# Substitutions in a nanobody against a CBS-domain protein

The target is a signal transduction protein with CBS domains from Thermoprotei.

Target sequence: MYVVRKVGELIKREPVTVSPSTSIRDAVKLMNERNVGSVVITDPEGRVLGIFTERDLVRVIAGDISLDSDIGSVMTKNPVVVFEEDPVSKAVTIMAERRIRHLPVVTRRGTLRGVITARDITETFKKYLDELGDVGD

Starting nanobody, numbered sequentially along the chain: QVQLQESGGGLVEAGGSLRLSCLGSGLISSIYWLGWFRQAPGKEREFVASIIGSGDSTNYADSVKGRFTISRDNAKNTVYLQMSSLKPEDTAVYYCAGSLRSEAYVWGQGTQVTVSS

The two are predicted to dock like this:
């Protein structure tokens, strides 16, 4: 459908990662500094342990959880991932069916490669539509 | 500041058992995530097992599920890996690791496990 066919082709930046012992406060500061809606929690070999998103922060605040708590205690553990070689359609299906907006992308060995978001997919669609309009001239 | 030291490795026959210990120099109760990794000669280091929080959640590599059990005893400042039904392919240097409040991890120096046929 698009020039981009594989999930790995959507990755535009290095993933923003933290350890499970990073405080929620520090993780949120990093999210703000890097202008991202999520951080991935990794083990020492770069494998995905969890993900923490802006929606998770809503839950943290609503539940009066201390921001000095470890992010590992509030992260989504063992999140659904996709491989960088997977088709983009698989990522879209997972996001829609599981109602998630942030999807970690891994290598075949399970090492974090990046994060794709629903916004990344939407922006790719927009770019494609704009190119079709240009061709029509 | 926290240092980790593994012990309990050795030579064991296939089918046997060993318990590895990972002793902290500082309080491991302050370390949210603790895990075991192993590296066989000529291979990349691989994940074995992890434990988070006060022992609320454990995770295992498929190759060791049902045979290995990770646990922690904060009062003894120790993380354990109970290994049973050992196979020659479990032969490796076993390392423990712990997460720090920074983005870094602390590693032990490793203990050798050798499983003979």
């Amino acid at each position: 459908m698009y020039v981009v066919r594989k999930v790995g082709e959507l990755i535009k930046r290095e993933p923003v990662t933290v350890s499970p012992s990073t405080s929620i406060r520090d993780a949120v500061k990093l999210m703000n500094e890097r202008n991202v809606g999520s951080v991935v929690i990794t083990d020492p070999e770069g494998r995905v342990l969890g993900i923490f998103t802006e929606r998770d922060l809503v839950r943290v605040i609503a539940g009066d959880i201390s921001l000095d708590s470890d992010i590992g205690s509030v992260m989504t553990k063992n999140p659904v991932v996709v491989f960088e070689e997977d088709p983009v359609s698989k990522a879209v299906t997972i996001m829609a069916e599981r109602r998630i907006r942030h999807l970690p992308v891994v290598t075949r060995r399970g090492t974090l490669r990046g994060v794709i978001t629903a916004r990344d997919i939407t922006e790719t669609f927009k770019k494609y539509l704009d190119e079709l309009g240009d061709v029509g001239d | 500041q926290v240092q980790l030291q593994e012990s309990g490795g050795g030579l064991v026959e296939a089918g046997g058992s060993l318990r590895l210990s990972c002793l902290g120099s500082g309080l491991i109760s302050s370390i949210y995530w603790l895990g075991w990794f192993r590296q066989a000669p000529g291979k990349e280091r691989e994940f074995v097992a992890s434990i988070i929080g006060s022992g609320d959640s454990t995770n295992y590599a498929d190759s060791v599920k049902g045979r290995f059990t990770i646990s922690r005893d904060n009062a003894k400042n120790t993380v354990y890996l109970q290994m049973s039904s050992l196979k020659p392919e479990d032969t490796a240097v076993y390392y423990c690791a712990g997460s720090l409040r920074s983005e870094a991890y602390v590693w032990g120096q490793g203990t050798q496990v050798t499983v003979s046929s």

All structures and binding outcomes here are computed predictions, with no affinity measurements behind them.

## The aromatic contacts

Round 1 pairs W33M in the binder's CDR1 with I52H in CDR2. W33 lies against target P20, D43, P44 and L49, while I52 touches target K77. The predicted effect is strongly negative, and the variant cannot be placed reliably on the target. A flexible methionine may be a poor substitute for the broad indole ring, but the histidine could also be responsible.

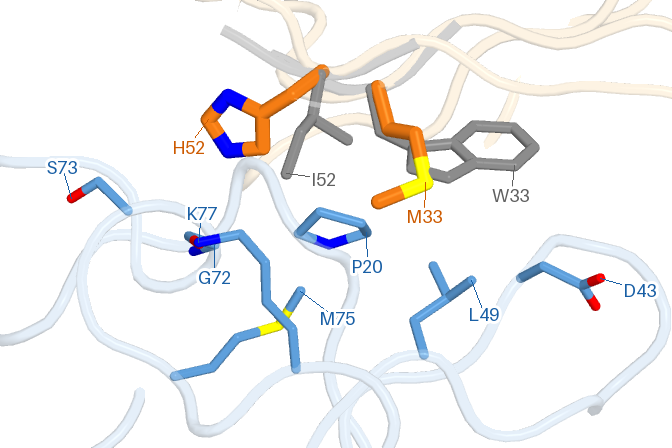
W33M and I52H, overlaid on the earlier pose near target P20, D43, L49 and K77, with old side chains gray, new ones orange and target residues blue. Here and below, any dashes link polar atoms that lie close in one sampled model; the text counts only contacts that most of the models share.

Round 2 makes Y105H in CDR3. The tyrosine rests on target S19, P20, D43 and P44 and hydrogen-bonds to the backbone of T42. Predicted affinity is far lower than for the starting design, which remains the incumbent, or best design so far. No dependable binding mode emerges. The shorter histidine probably cannot both cover this patch and reach the backbone.

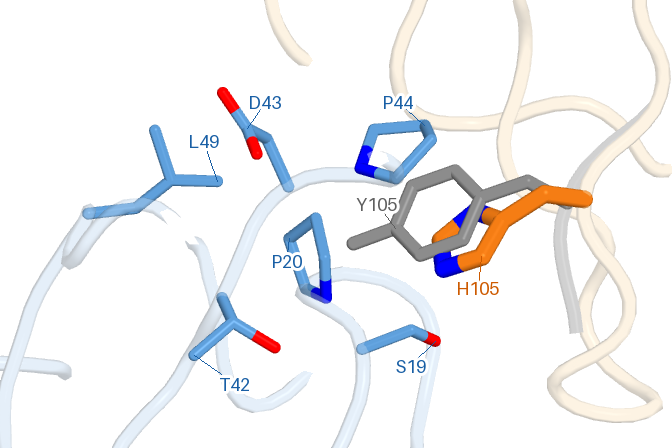
Y105H beside target S19, P20, T42, D43 and P44.

## CDR3 and the target loop at S19 to S21

In round 3 the substitution is S99I, also in CDR3. The serine touches target P20 and hydrogen-bonds to S21 through both side chain and backbone. The variant comes out far behind in the prediction, with no settled position on the target. Isoleucine removes a hydroxyl and adds branched, nonpolar bulk, which likely suits this polar site poorly.

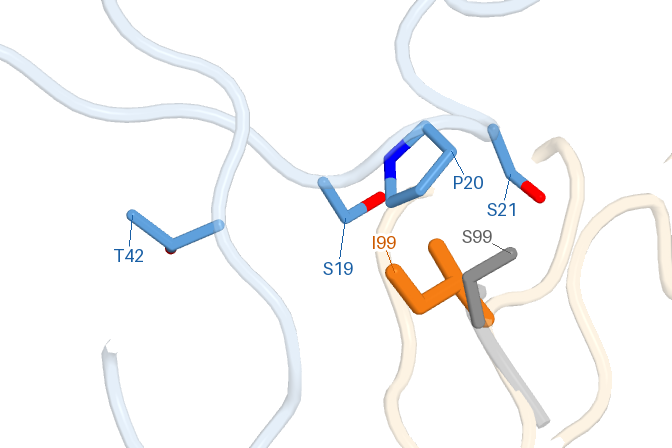
S99I, overlaid on the earlier pose near target S19, P20 and S21.

Round 4 combines S99D with R101Q. S99 again starts against target P20 and S21, while R101, further along CDR3, forms a salt bridge with target D70 and a hydrogen bond to the backbone of D68. Predicted affinity is essentially unchanged, so the incumbent stays. D99 hydrogen-bonds to target S19 and S21, but Q101 only grazes S21, and binder Y32 and L100 lose hydrogen bonds made by their backbones. A gain at one position may be cancelling a loss at the other.

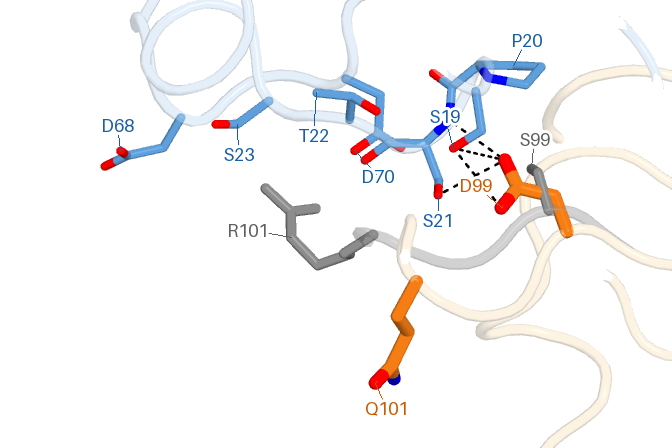
S99D and R101Q with target S19, S21, D68 and D70.

Round 5 applies S99D alone, replacing the same serine beside target P20 and S21. The variant outperforms the starting design in silico and becomes the incumbent. D99 sits against target P20 and S21 and hydrogen-bonds to S19, S21 and the S21 backbone. Binder W107 gains contact with target E45, although Y32 loosens its hold on target S21, G72 and S73. A carboxylate can accept hydrogen bonds from several donors at once, which plausibly suits this serine-rich loop. The comparison with round 4 suggests that R101Q carries a cost in that setting.

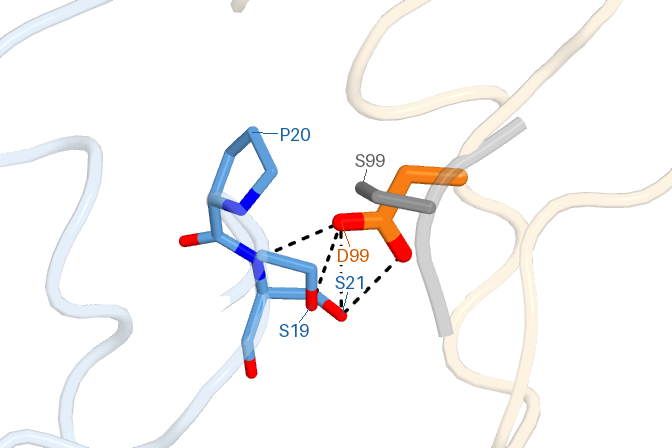
S99D next to target S19, P20 and S21.

## CDR2 and the edge of CDR3

Round 6 tests I52L in CDR2, where the incumbent's isoleucine touches target P20. Predicted affinity is higher, and I52L is carried forward with S99D. The leucine reaches both P20 and K77 of the target, and binder S57 also meets K77. Since the two side chains are isomers, the benefit probably comes from shape, with the branch moved one carbon farther from the backbone.

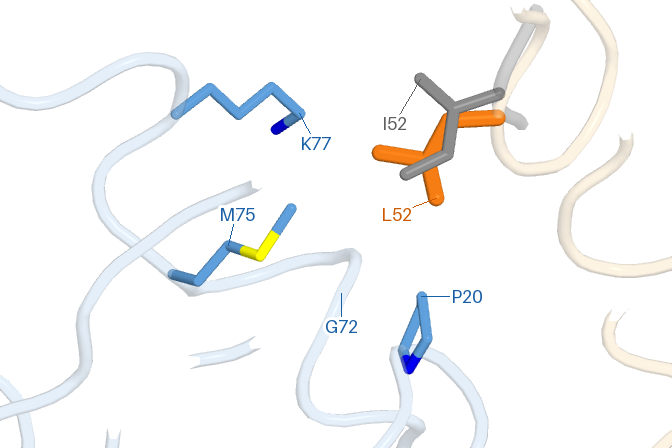
I52L among target P20, G72, M75 and K77.

Round 7 introduces E103G at a CDR3 position with no persistent target contact. The variant is inferior by the score and is dropped. G103 merely brushes target S19 and T22. Binder Y32 and D99 gain some contacts, while W107 loses target E45. These shifts do not clearly explain the result, though glycine may make the loop too flexible.

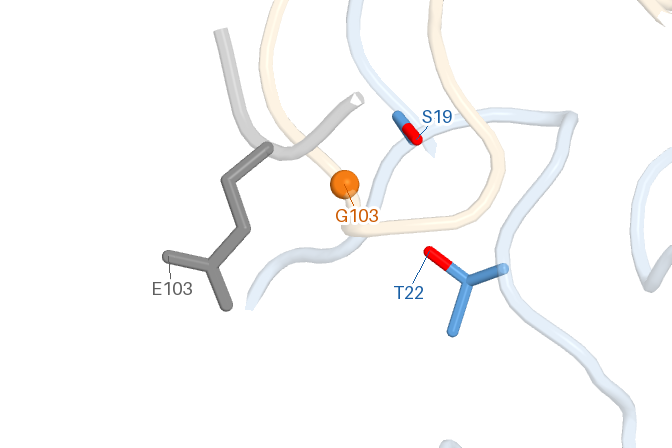
E103G near target S19 and T22.

## The loops around target P20

Round 8 joins Y32S in CDR1 to the reversion D99S. Y32 lies against target P20, S21, D70 and G72 and hydrogen-bonds to the S73 backbone, while D99 bonds to target S19 and S21. The pair underperforms the incumbent by a wide margin in silico. S32 hydrogen-bonds to target S21 and D70, S99 bonds only to S21, and binder S57 and W107 lose their contacts with target K77 and E45, respectively. Round 5 suggests that giving up the aspartate contributes, but the share due to Y32S is unknown.

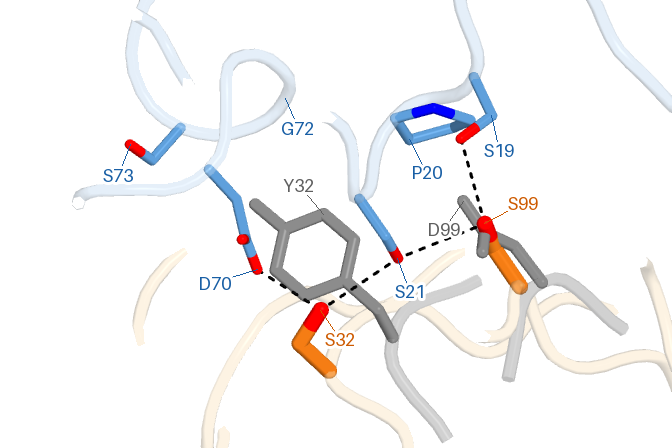
Y32S and D99S with target S19, P20, S21, D70 and S73.

Round 9 makes W33G, removing the side chain that covers target P20, D43, P44 and L49. Predicted affinity is much lower, and the model finds no convincing complex. This substitution isolates position 33. The indole probably supplies essential packing against the prolines and leucine, and may also support the binder's own loop.

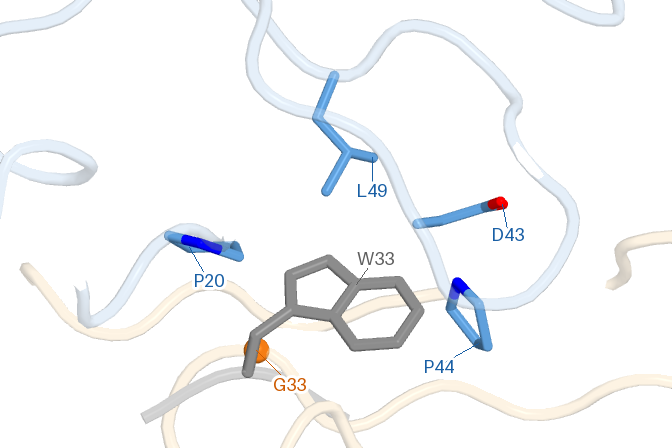
W33G, overlaid on the earlier pose beside target P20, D43, P44 and L49.

In round 10, L52F replaces the leucine that touches target P20 and K77. The predicted effect is negative, so leucine stays. F52 contacts target P20 and M75, but neither it nor binder S57 rests on K77, and Y32 loses its contacts with target G72 and S73. The larger, rigid ring seems to disturb the neighbouring fit.

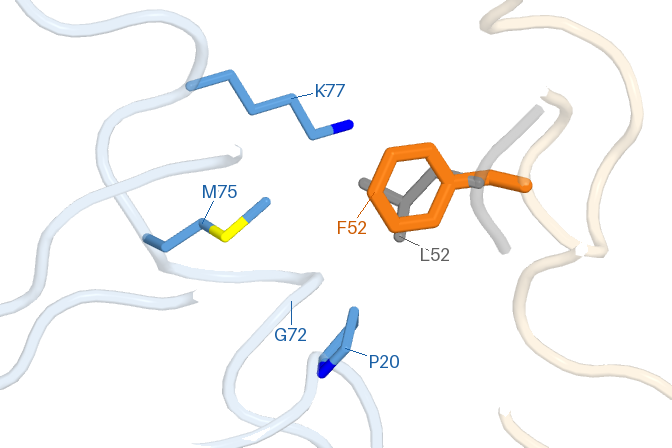
L52F among target P20, G72, M75 and K77.

Round 11 enlarges two binder tyrosines with Y32W and Y105W. Y32 contacts target P20, S21, D70 and G72, and Y105 contacts S19, D43 and P44. They also hydrogen-bond to the target backbone, at S73 and T42 respectively. The variant is far inferior by the score, and its placement is uncertain. Added bulk or a missing hydroxyl could matter at either site.

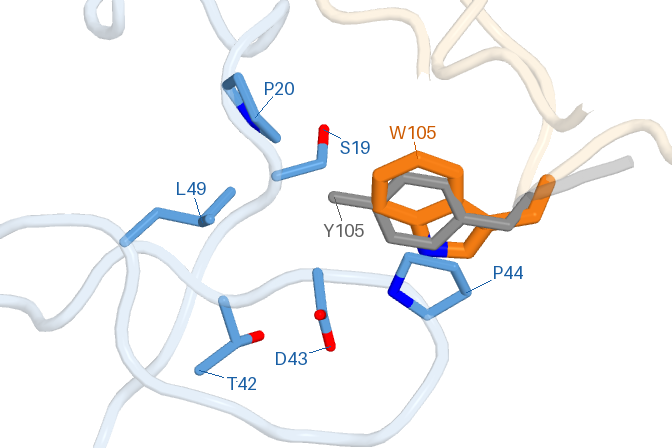
Y105W beside target S19, T42, D43 and P44.

Round 12 couples Y32L with N59F. Y32 spans the target surface from P20 to S73, and N59 in CDR2 hydrogen-bonds to target N78. This pair falls far behind the incumbent in the prediction and yields no trustworthy bound structure. Each substitution trades a hydrogen-bonding side chain for a hydrocarbon, so either could leave a polar partner unsatisfied.

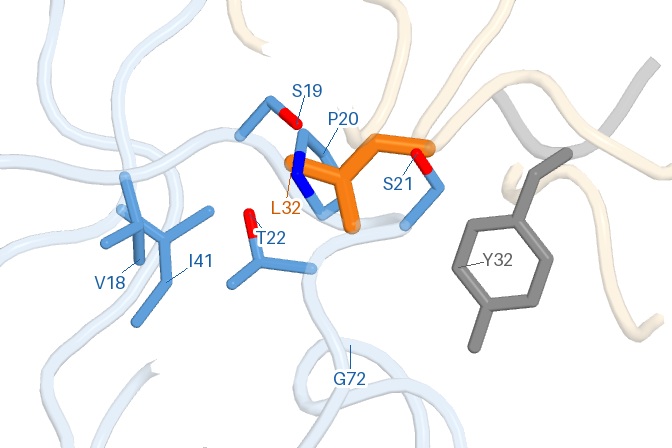
Y32L, overlaid on the earlier pose near target S19, P20, S21 and G72.

Round 13 tries Y32L with D99N. Both original residues touch target P20 and S21, and D99 hydrogen-bonds to S19 and S21. The predicted effect is sharply negative, again without a well-defined complex. Asparagine removes the charge and turns an acceptor into a donor, which may disrupt bonding to the serines. Y32L is shared with round 12, however, and neither round separates its effect.

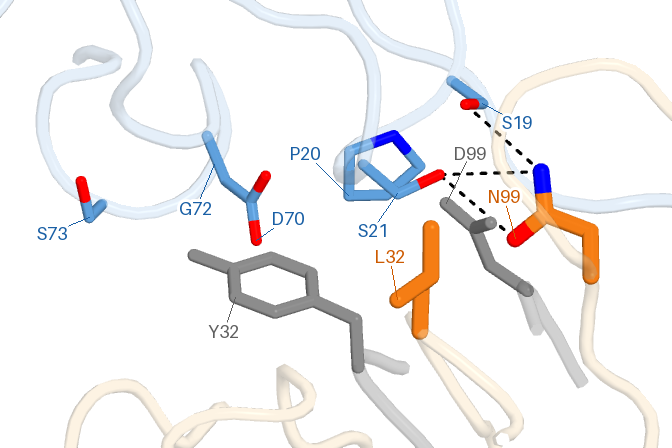
Y32L and D99N with target S19, P20, S21, D70 and G72.

## The target stretch from D70 to K77

Round 14 combines Y32S with G55D. Y32 holds its contacts with target P20, S21, D70, G72 and S73, whereas G55 in CDR2 has no lasting target partner. The variant comes out ahead in the prediction, and both substitutions join S99D and I52L in the incumbent.

D55 forms a salt bridge with target K77, and S32 touches target S21 and hydrogen-bonds to its backbone. Binder L52 now meets target M75 and binder S54 meets S73, while S57 no longer packs against K77. The new charge pair is a plausible source of the gain, and the smaller residue at 32 may let CDR2 settle differently, but neither substitution can be credited alone. Serine at 32 is evidently acceptable in this setting, despite round 8.

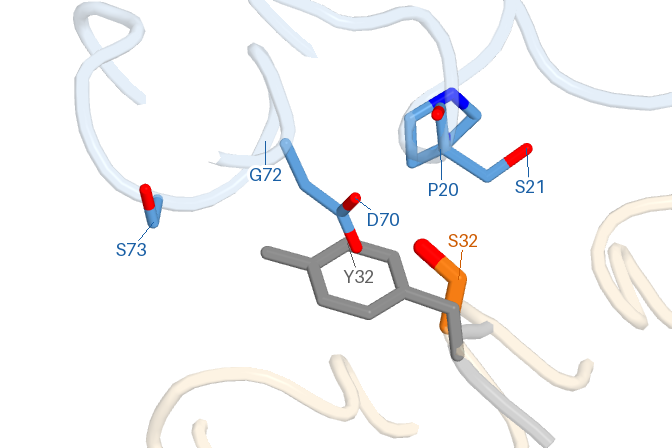
Y32S near target P20, S21, D70, G72 and S73.

Round 15 applies R101Q to the CDR3 arginine, which forms a salt bridge with target D70. The variant is about level with the incumbent by the score and is not kept. Q101 hydrogen-bonds to D70, while binder S32 loses its bond to the target S21 backbone and framework E44 loses its packing against target R109. The charge at 101 appears to matter less here than rounds 4 and 5 imply for the earlier design.

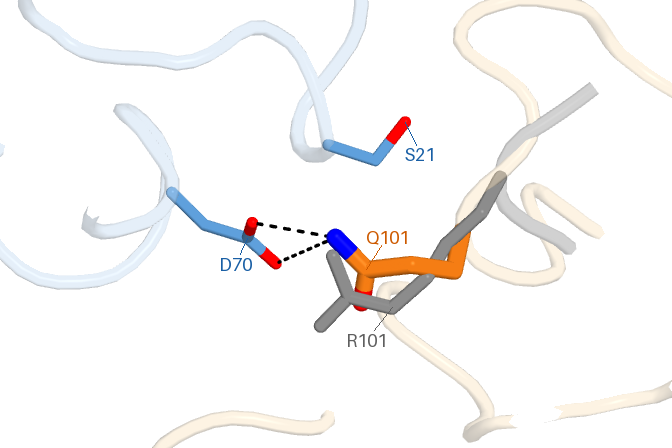
R101Q with target S21 and D70.

Round 16 pairs L52Y with R101K. L52 lies against target M75 and K77, and R101 pairs with target D70. Predicted affinity is lower. K101 keeps the salt bridge and Y52 touches target P20, M75 and K77, but binder S54 loses target S73 and S32 loses its bond to the S21 backbone. An aromatic ring at 52 may displace its neighbours, as inferred in round 10, though this pair alone cannot show it.

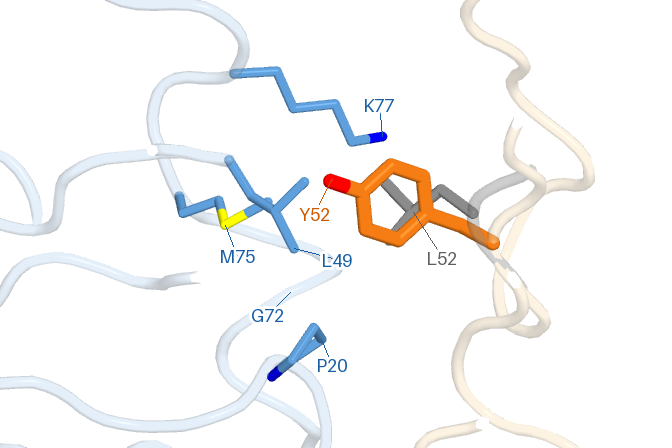
L52Y among target P20, M75 and K77.

Round 17 makes R101K alone, again replacing the arginine paired with target D70. The predicted effect is roughly neutral, and arginine is retained. K101 makes only glancing contact with target S21, while binder S32 gains target P20 and loses its bond to the S21 backbone. The salt bridge thus seems dispensable in this design, which points to L52Y as the likely liability in round 16.

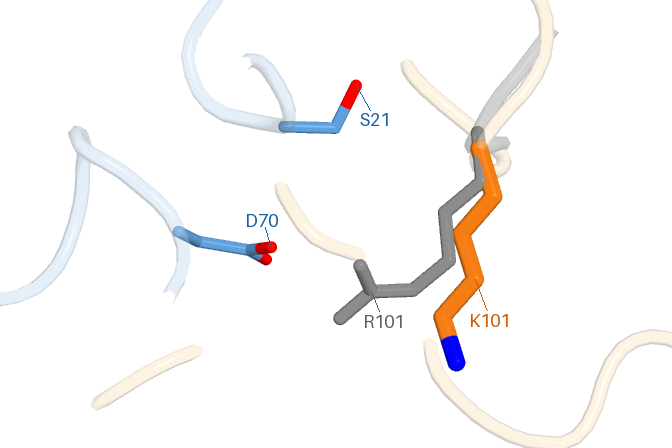
R101K with target S21 and D70.

## The whole interface

The best design is the incumbent from round 14, carrying Y32S, I52L, G55D and S99D. Its predicted affinity is far higher than that of the starting nanobody, and its interface is modelled with confidence.

Final sequence: QVQLQESGGGLVEAGGSLRLSCLGSGLISSISWLGWFRQAPGKEREFVASILGSDDSTNYADSVKGRFTISRDNAKNTVYLQMSSLKPEDTAVYYCAGDLRSEAYVWGQGTQVTVSS

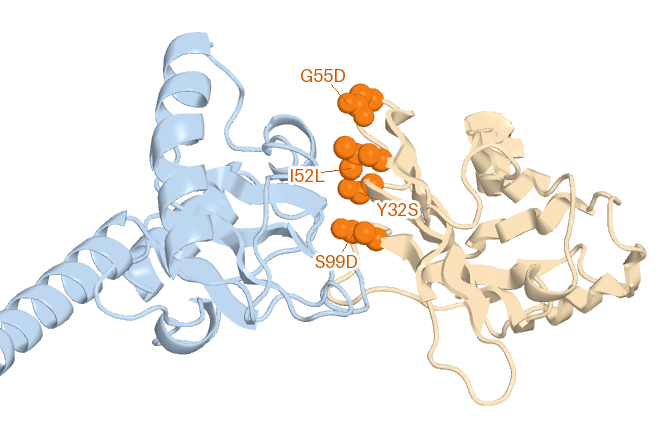
The final complex, with the target pale blue, the binder pale orange and the side chains that differ from the start shown as orange spheres.

The predictions favor a binder that covers the target's P20, D43 and P44 patch with aromatic side chains: tryptophan at 33, which also reaches target L49, and tyrosine at 105, which also bonds to the T42 backbone. Framework F37 and W107 extend this packing over target P44 and E45, although their importance is untested. At binder position 99 the preference is for aspartate, a compact hydrogen-bond acceptor facing target S19 and S21.

Toward target M75 and K77, the predictions favor leucine at binder position 52, and aspartate at 55 in combination with serine at 32. Position 101 is permissive in the final design, where arginine, lysine and glutamine fare about equally.

The changes to avoid, by the same predictions, are glycine at 33 or 103, histidine at 105, isoleucine at 99 and aromatic rings at 52. Leucine or tryptophan at 32 also calls for caution, as do W33M, N59F, D99N and Y105W, though each appears only alongside another substitution.